The target is a single-stranded DNA-binding protein from Micromonosporaceae.

Target sequence: MLFNLTFEGNLAAEPELRYTPAGKALCRMRVGHNTRRRNTSGEWVNGPTVWITVTAWEDLAERVAESLRKGDTVIIDARDDLSVYAYQTEGAERPSGQLQVTAANIALSLRFNPATSQREVKGGFGKRSDSDFESAWDAVSGELEPAF

Starting binder: QSLEELRELARRYGAPAVAQFERFLNAPPDDRDAQLANALFFLFDEGAPSERILAFAESFFSPEGYERFRESLERSQ

Structure prediction before any mutation:
Amino acid sequence: MLFNLTFEGNLAAEPELRYTPAGKALCRMRVGHNTRRRNTSGEWVNGPTVWITVTAWEDLAERVAESLRKGDTVIIDARDDLSVYAYQTEGAERPSGQLQVTAANIALSLRFNPATSQREVKGGFGKRSDSDFESAWDAVSGELEPAF
Amino acid sequence: QSLEELRELARRYGAPAVAQFERFLNAPPDDRDAQLANALFFLFDEGAPSERILAFAESFFSPEGYERFRESLERSQ
């Protein structure tokens, strides 16, 4: 039976890329989802942070390590692999919960900060060199066909 | 090094480590090493001594797998 969870949060630390004995990449992230709520006076105030541990595997793990930094706002697409653990540290007034998910995808959020795409267009008018650009520009003076 | 000792180490470092240990115990054979590695990295992140982590890894992984795991753990320093 399918279970899907999508949430936005902030990375608590730098992602660290690691490898299993067989060489499979993995990257664990601790993601904080901030909440807001109304107080008894009707004012919006900060609520508790929901902490979620996110694991990315294989190519996604490597891309996370190359792309994301501590503090980045991300959107997590998580699938069936959900675990929930409850615990209470000594001296705490009440128990805490820990959610753990495996990411199917991770996106950098543009809600608060701009981002730069690293995708390059190859061929036709894509970035290659000044000489390539000048040649394509000269063709545009007459006719220009996009490359695929 | 025994699975009981690993379980006690996970309990000492909290419920998130216990969750990862349980995933390892329930993993199919072709995923066991990956889930154990993930659990051991979690213990390292929670402050468990790397000496203890490497001892468990050496007893559970093949020699080649242990070396790869060790190199990865040391890069996390």
């Amino acid at each position: 039976m399918l279970f899907n969870l999508t949430f936005e949060g902030n990375l608590a630390a730098e992602p660290e890329l690691r490898y299993t004995p067989a060489g499979k990449a993995l990257c664990r992230m601790r993601v904080g989802h901030n909440t807001r709520r109304r107080n008894t006076s009707g004012e919006w105030v900060n609520g508790p942070t929901v902490w979620i541990t996110v694991t990315a595997w294989e190519d996604l793990a490597e891309r996370v390590a190359e792309s994301l930094r501590k503090g980045d706002t991300v959107i997590i697409d998580a699938r069936d692999d959900l675990s929930v653990y409850a615990y209470q540290t000594e001296g705490a007034e009440r128990p805490s919960g820990q959610l753990q998910v495996t990411a199917a995808n991770i996106a950098l959020s543009l809600r608060f900060n701009p981002a730069t795409s690293q995708r390059e267009v190859k061929g036709g008018f894509g970035k290659r060199s000044d000489s390539d650009f000048e040649s394509a520009w000269d063709a545009v003076s007459g006719e220009l066909e996009p490359a695929f | 090094q025994s699975l009981e000792e690993l379980r006690e180490l996970a309990r000492r470092y909290g419920a998130p480590a216990v969750a990862q240990f349980e995933r390892f115990l329930n993993a199919p054979p072709d995923d066991r090493d990956a889930q154990l590695a993930n659990a051991l990295f979690f213990l390292f992140d929670e402050g468990a001594p790397s000496e203890r982590i490497l001892a468990f890894a050496e007893s559970f992984f093949s020699p080649e797998g242990y070396e790869r795991f060790r190199e990865s753990l040391e890069r996390s320093q």

None of these binders was made or tested, so every structure and every effect on binding is a prediction.

## Design 1: position 42

F to D at position 42, in binder helix 3, is computed to be about neutral. The phenylalanine lies against the target's R28; aspartate keeps that contact and adds a salt bridge, perhaps only repaying the loss of the ring. The starting design remains the incumbent.

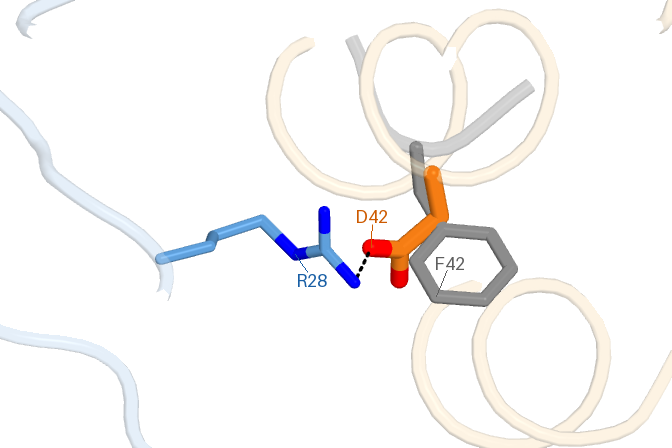
F to D at position 42 beside target R28, with the old side chain gray, the new one orange and target residues blue. In every panel, a dashed line is a polar contact in that particular model; the text goes by what most predictions agree on, which may be fewer bonds.

## Design 2: positions 15 and 23

A to P at position 15 with R to K at position 23, both in helix 2, is computed to be favorable. Proline keeps alanine's contact with target Y87 but leaves Y85. Lysine retains the salt bridge to target D81 and gives up a hydrogen bond to S83. These contacts don't explain the gain, though proline may steady the helix's start. This becomes the incumbent.

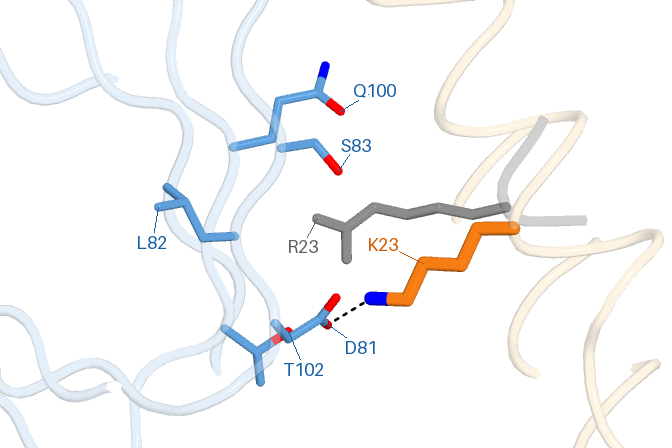
R to K at position 23, with target D81, S83 and Q100.

## Design 3: positions 34 and 45

Together, A to W at position 34 and D to E at position 45 are computed to be strongly unfavorable. The binder can no longer be placed reliably. In the incumbent, A34 sits against target W57 and D45 pairs with target R18 and R28. Tryptophan may not fit, but either edit could be responsible.

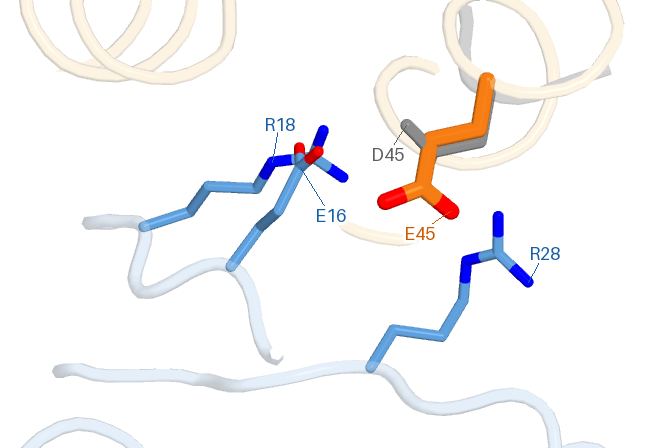
D to E at position 45, laid onto the earlier pose, with target E16, R18 and R28.

## Design 4: positions 68 and 69

R to G at position 68 and F to W at position 69, in helix 5, give a design computed to be very unfavorable. Arginine lay along the target's P21–G23 loop and hydrogen-bonded to the P21 backbone; glycine holds none of this and may loosen the helix. Tryptophan reaches target T20 and P21, where phenylalanine only grazed Y19, without rescuing the pair.

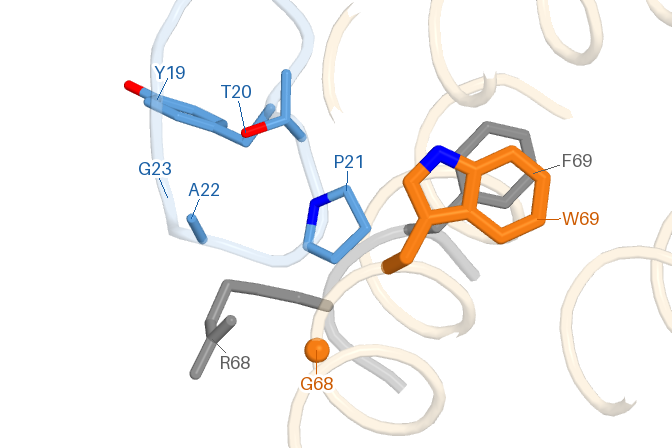
R to G at position 68 and F to W at position 69, with target Y19 through G23.

## Design 5: positions 20 and 41

Q to E at position 20 plus F to L at position 41 is computed to be highly unfavorable. Glutamate preserves the hydrogen bond to target Q100. Leucine, like the ring it replaces, meets target R18 and L26, and its backbone now bonds to R28. The contacts leave the loss unexplained; the added charge or the smaller side chain could be costly.

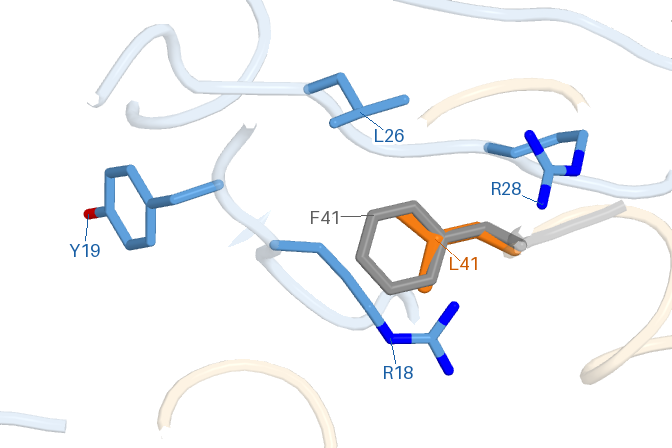
F to L at position 41, with target R18, Y19, L26 and R28.

## Design 6: position 45

D to Q at position 45 is computed to be strongly unfavorable. Aspartate forms salt bridges with target R18 and R28, despite lying near E16. Glutamine manages just a hydrogen bond to R28, and binder S76 also loses its bond to R18. I infer that attraction to this arginine patch outweighs repulsion from E16.

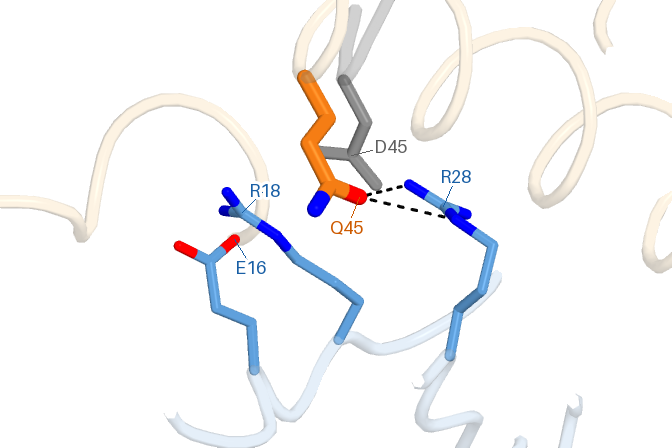
D to Q at position 45, with target E16, R18 and R28.

## Design 7: positions 19 and 38

With A to P at position 19 and N to S at position 38, the computed effect is negligible. Proline rests on target Y85 as alanine did. Serine stays against target W57 but trades asparagine's L26 contact for hydrogen bonding to R28, while binder D45 loses its bridge to R28. Gains and losses may cancel, and design 2 stays the incumbent.

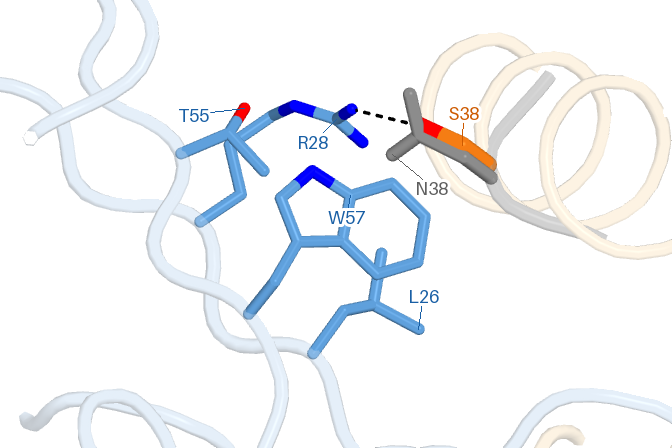
N to S at position 38, with target L26, R28, T55 and W57.

## Design 8: positions 31 and 61

D to M at position 31 and F to L at position 61, both in binder loops, are computed to be very unfavorable together. Methionine cannot keep aspartate's salt bridge to target K24 and only brushes it. Leucine still meets target P21, though perhaps less well than an aromatic face does. Their shares of the loss can't be separated.

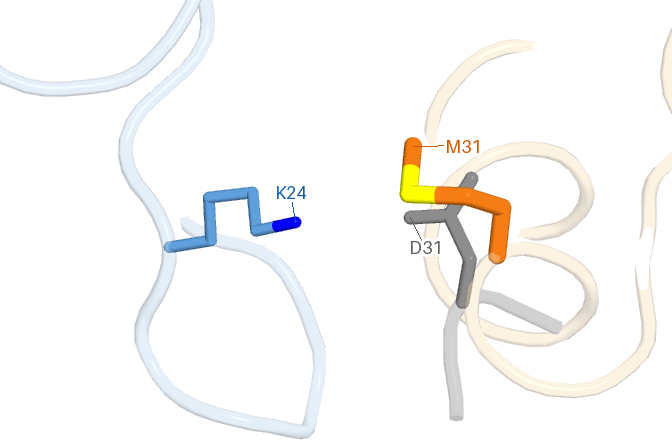
D to M at position 31, with target K24.

## Design 9: positions 44 and 72

Combining F to Y at position 44 with S to D at position 72 is computed to be unfavorable. Either ring at 44 only skims target R18. Aspartate keeps serine's contact and backbone hydrogen bond with target Y19 and now touches R18, while binder R68 slips off target A22. Confining a charge here may be costly, but the contacts don't settle it.

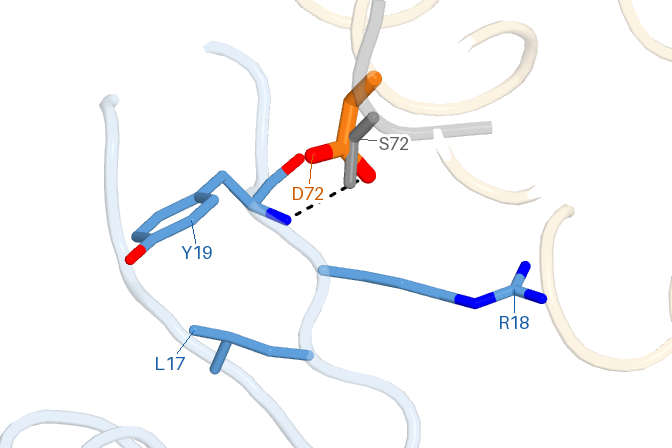
S to D at position 72, with target L17, R18 and Y19.

## Design 10: positions 23 and 45

K to N at position 23 alongside D to E at position 45 is computed to be strongly unfavorable. Short, neutral asparagine loses the bridge to target D81, whereas glutamate still pairs with target R18 and R28. The lost bridge is the visible suspect, although design 3 also carried this glutamate.

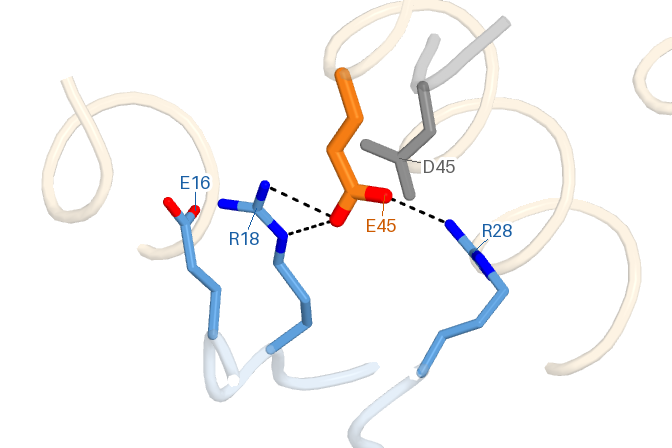
D to E at position 45, with target E16, R18 and R28.

## Design 11: positions 41 and 42

F to Y at position 41 with F to D at position 42 is computed to be favorable. Tyrosine keeps the ring against target R18 and L26 and adds a hydrogen bond to the Y19 backbone, while aspartate bridges to R28. The aspartate alone was neutral in design 1, which suggests the new hydroxyl matters, though tyrosine is not tried alone. Both edits pass into the new incumbent.

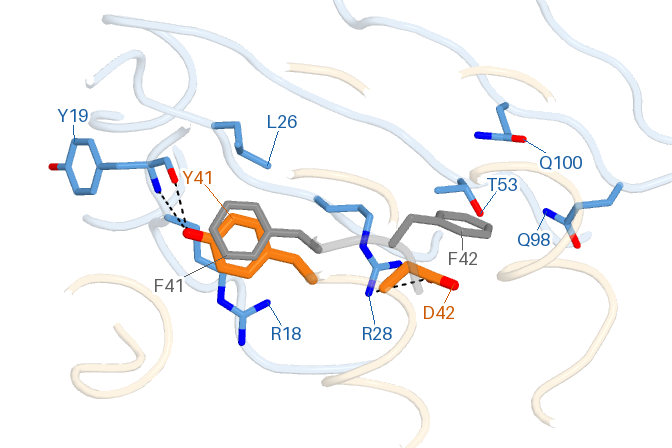
F to Y at position 41 and F to D at position 42, with target R18, Y19, L26 and R28.

## Design 12: position 38

The single edit N to L at position 38 is computed to be favorable. In the incumbent, asparagine hydrogen-bonds to target T55. Leucine instead nestles among target L26, R28, T55 and W57, and binder Q20 switches from target Q100 to R28. Covering this largely nonpolar patch seems worth more than the polar bond. This design takes over as incumbent.

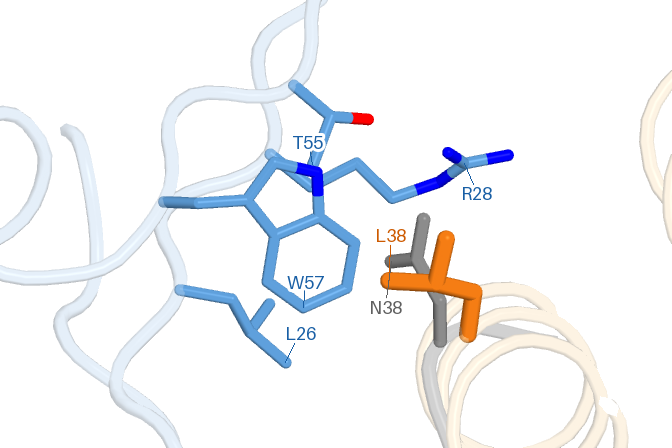
N to L at position 38, with target L26, R28, T55 and W57.

## Design 13: positions 15 and 23

P to A at position 15 and K to R at position 23 restore the starting residues and are computed to be unfavorable. Alanine still touches target Y87. Arginine keeps the D81 bridge, bonds to S83 and reaches Y85, but binder L38 loses target T55. This agrees with design 2, again without showing which position matters.

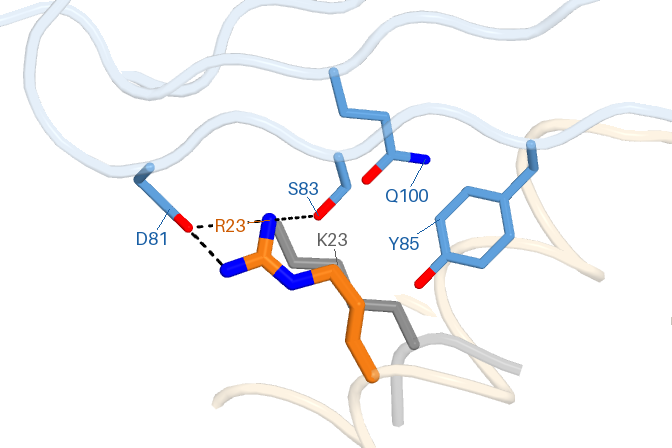
K to R at position 23, with target D81, S83, Y85 and Q100.

## Design 14: position 52

R to V at position 52, in helix 4, is computed to make no real difference. Neither side chain makes lasting contact with the target, so the incumbent stands.

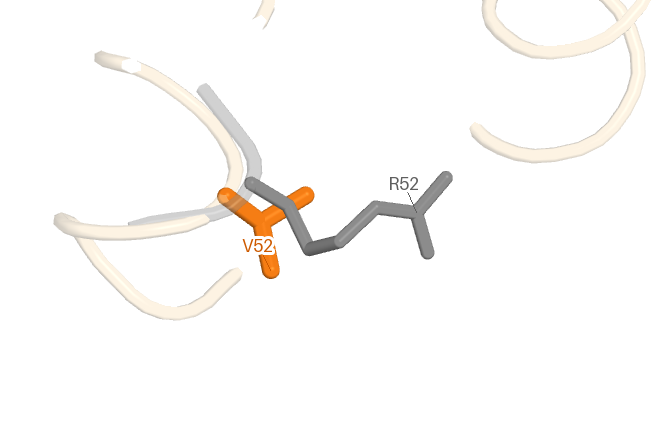
R to V at position 52, with no target residue near enough to draw.

## Design 15: position 42

For D to S at position 42, the computed result is essentially unchanged. Serine gives up the bridge to target R28 and hardly reaches it, but binder D45 picks up that pairing and may compensate. The incumbent keeps its aspartate.

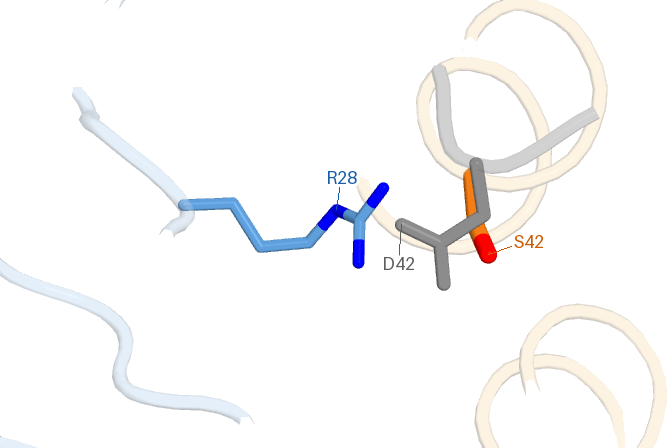
D to S at position 42, with target R28.

## Design 16: positions 23 and 41

K to A at position 23 with Y to L at position 41 is computed to be highly unfavorable. Alanine reaches neither target D81 nor S83. Leucine stays against target R18 and L26 but cannot bond to the Y19 backbone. Helices 2 and 3 each lose a polar anchor, and either loss could dominate.

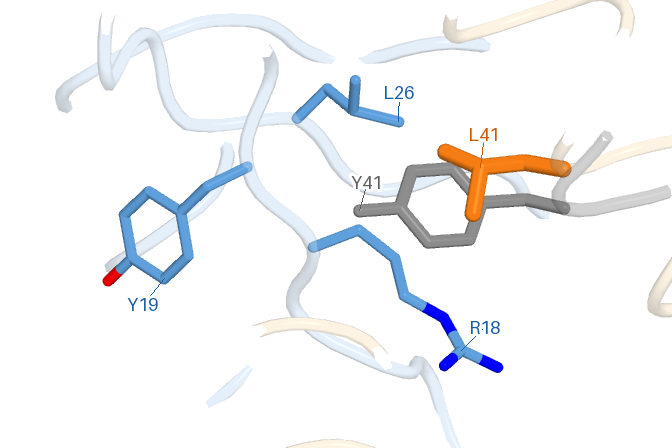
Y to L at position 41, with target R18, Y19 and L26.

## Design 17: position 37

A to L at position 37 is computed to be strongly unfavorable, and no dependable binding pose emerges. Alanine only just meets target T20 and P21. That light contact may look like room to fill, but the result suggests there is no space for leucine.

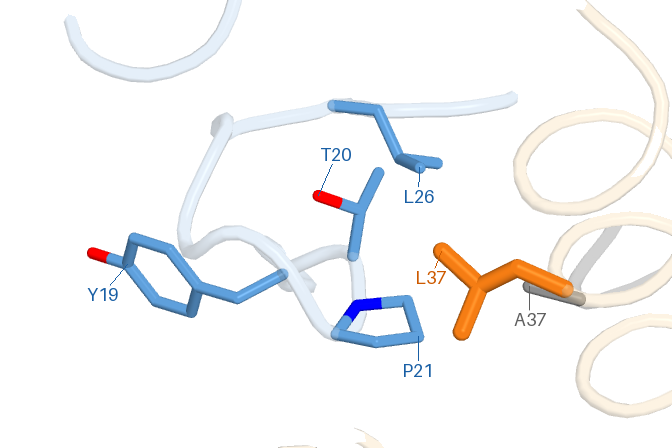
A to L at position 37, with target Y19, T20, P21 and L26.

## Design 18: positions 22 and 42

E to D at position 22 plus D to S at position 42 is computed to be unfavorable. Glutamate lies against target Y85, which the shorter aspartate scarcely reaches, and serine again loses the R28 bridge. Since serine alone was neutral, the shortening at 22 is the likelier cause.

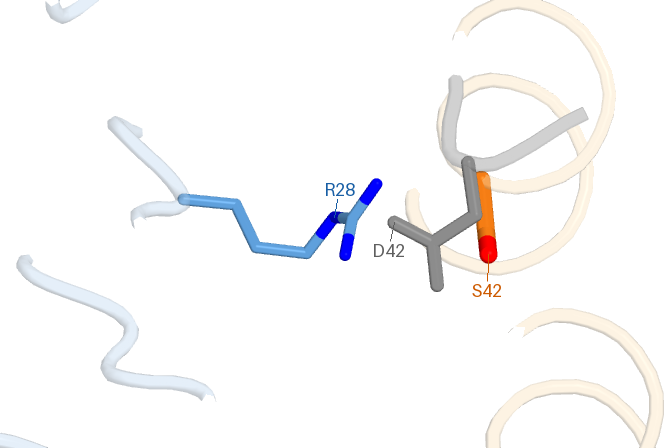
D to S at position 42, with target R28.

## Design 19: positions 15 and 20

P to V at position 15 and Q to L at position 20 are together computed to be very unfavorable. Valine loses proline's contact with target Y87, and leucine loses glutamine's hold on R28. The binder shifts, also parting its P16 from target Q98 and its K23 from target D81, so helix 2 appears to come unseated.

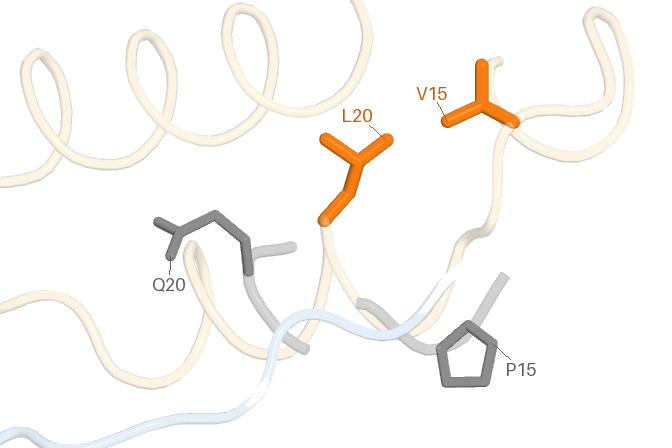
P to V at position 15 and Q to L at position 20, with the old binder laid onto the new pose and no target residue near enough to draw.

## What the predictions favor

The best overall is design 12, computed to be far more favorable than the start, with a confidently predicted interface. It carries P15, K23, L38, Y41 and D42.

Final binder: QSLEELRELARRYGPPAVAQFEKFLNAPPDDRDAQLALALYDLFDEGAPSERILAFAESFFSPEGYERFRESLERSQ

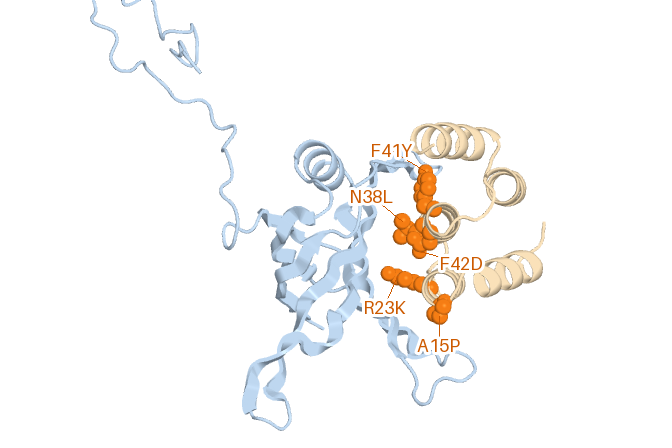
The whole final complex, target pale blue and binder pale orange, with side chains changed from the start as orange spheres.

On helix 3, the predictions favor leucine at 38 against the target's L26, T55 and W57, and aspartate at 45 paired with target R18; each is supported by a single edit. Tyrosine at 41 suits target R18, L26 and the Y19 backbone. Position 42 is permissive, accepting F, D or S in the backgrounds tried.

On helix 2, they favor proline at 15 against target Y87 together with lysine at 23 for target D81, glutamine at 20 near R28, and glutamate at 22 long enough to reach Y85. The binder's F61, R68 and S72 hold the target's Y19–A22 stretch and look worth keeping. All of this rests on paired edits, so it is less certain.

The clearest things to avoid are bulk at 37 and loss of the charge at 45. Designs with a neutral residue at 23, leucine at 41, tryptophan at 34 or glutamate at 45 are also predicted to fare much worse, though always in company with another edit.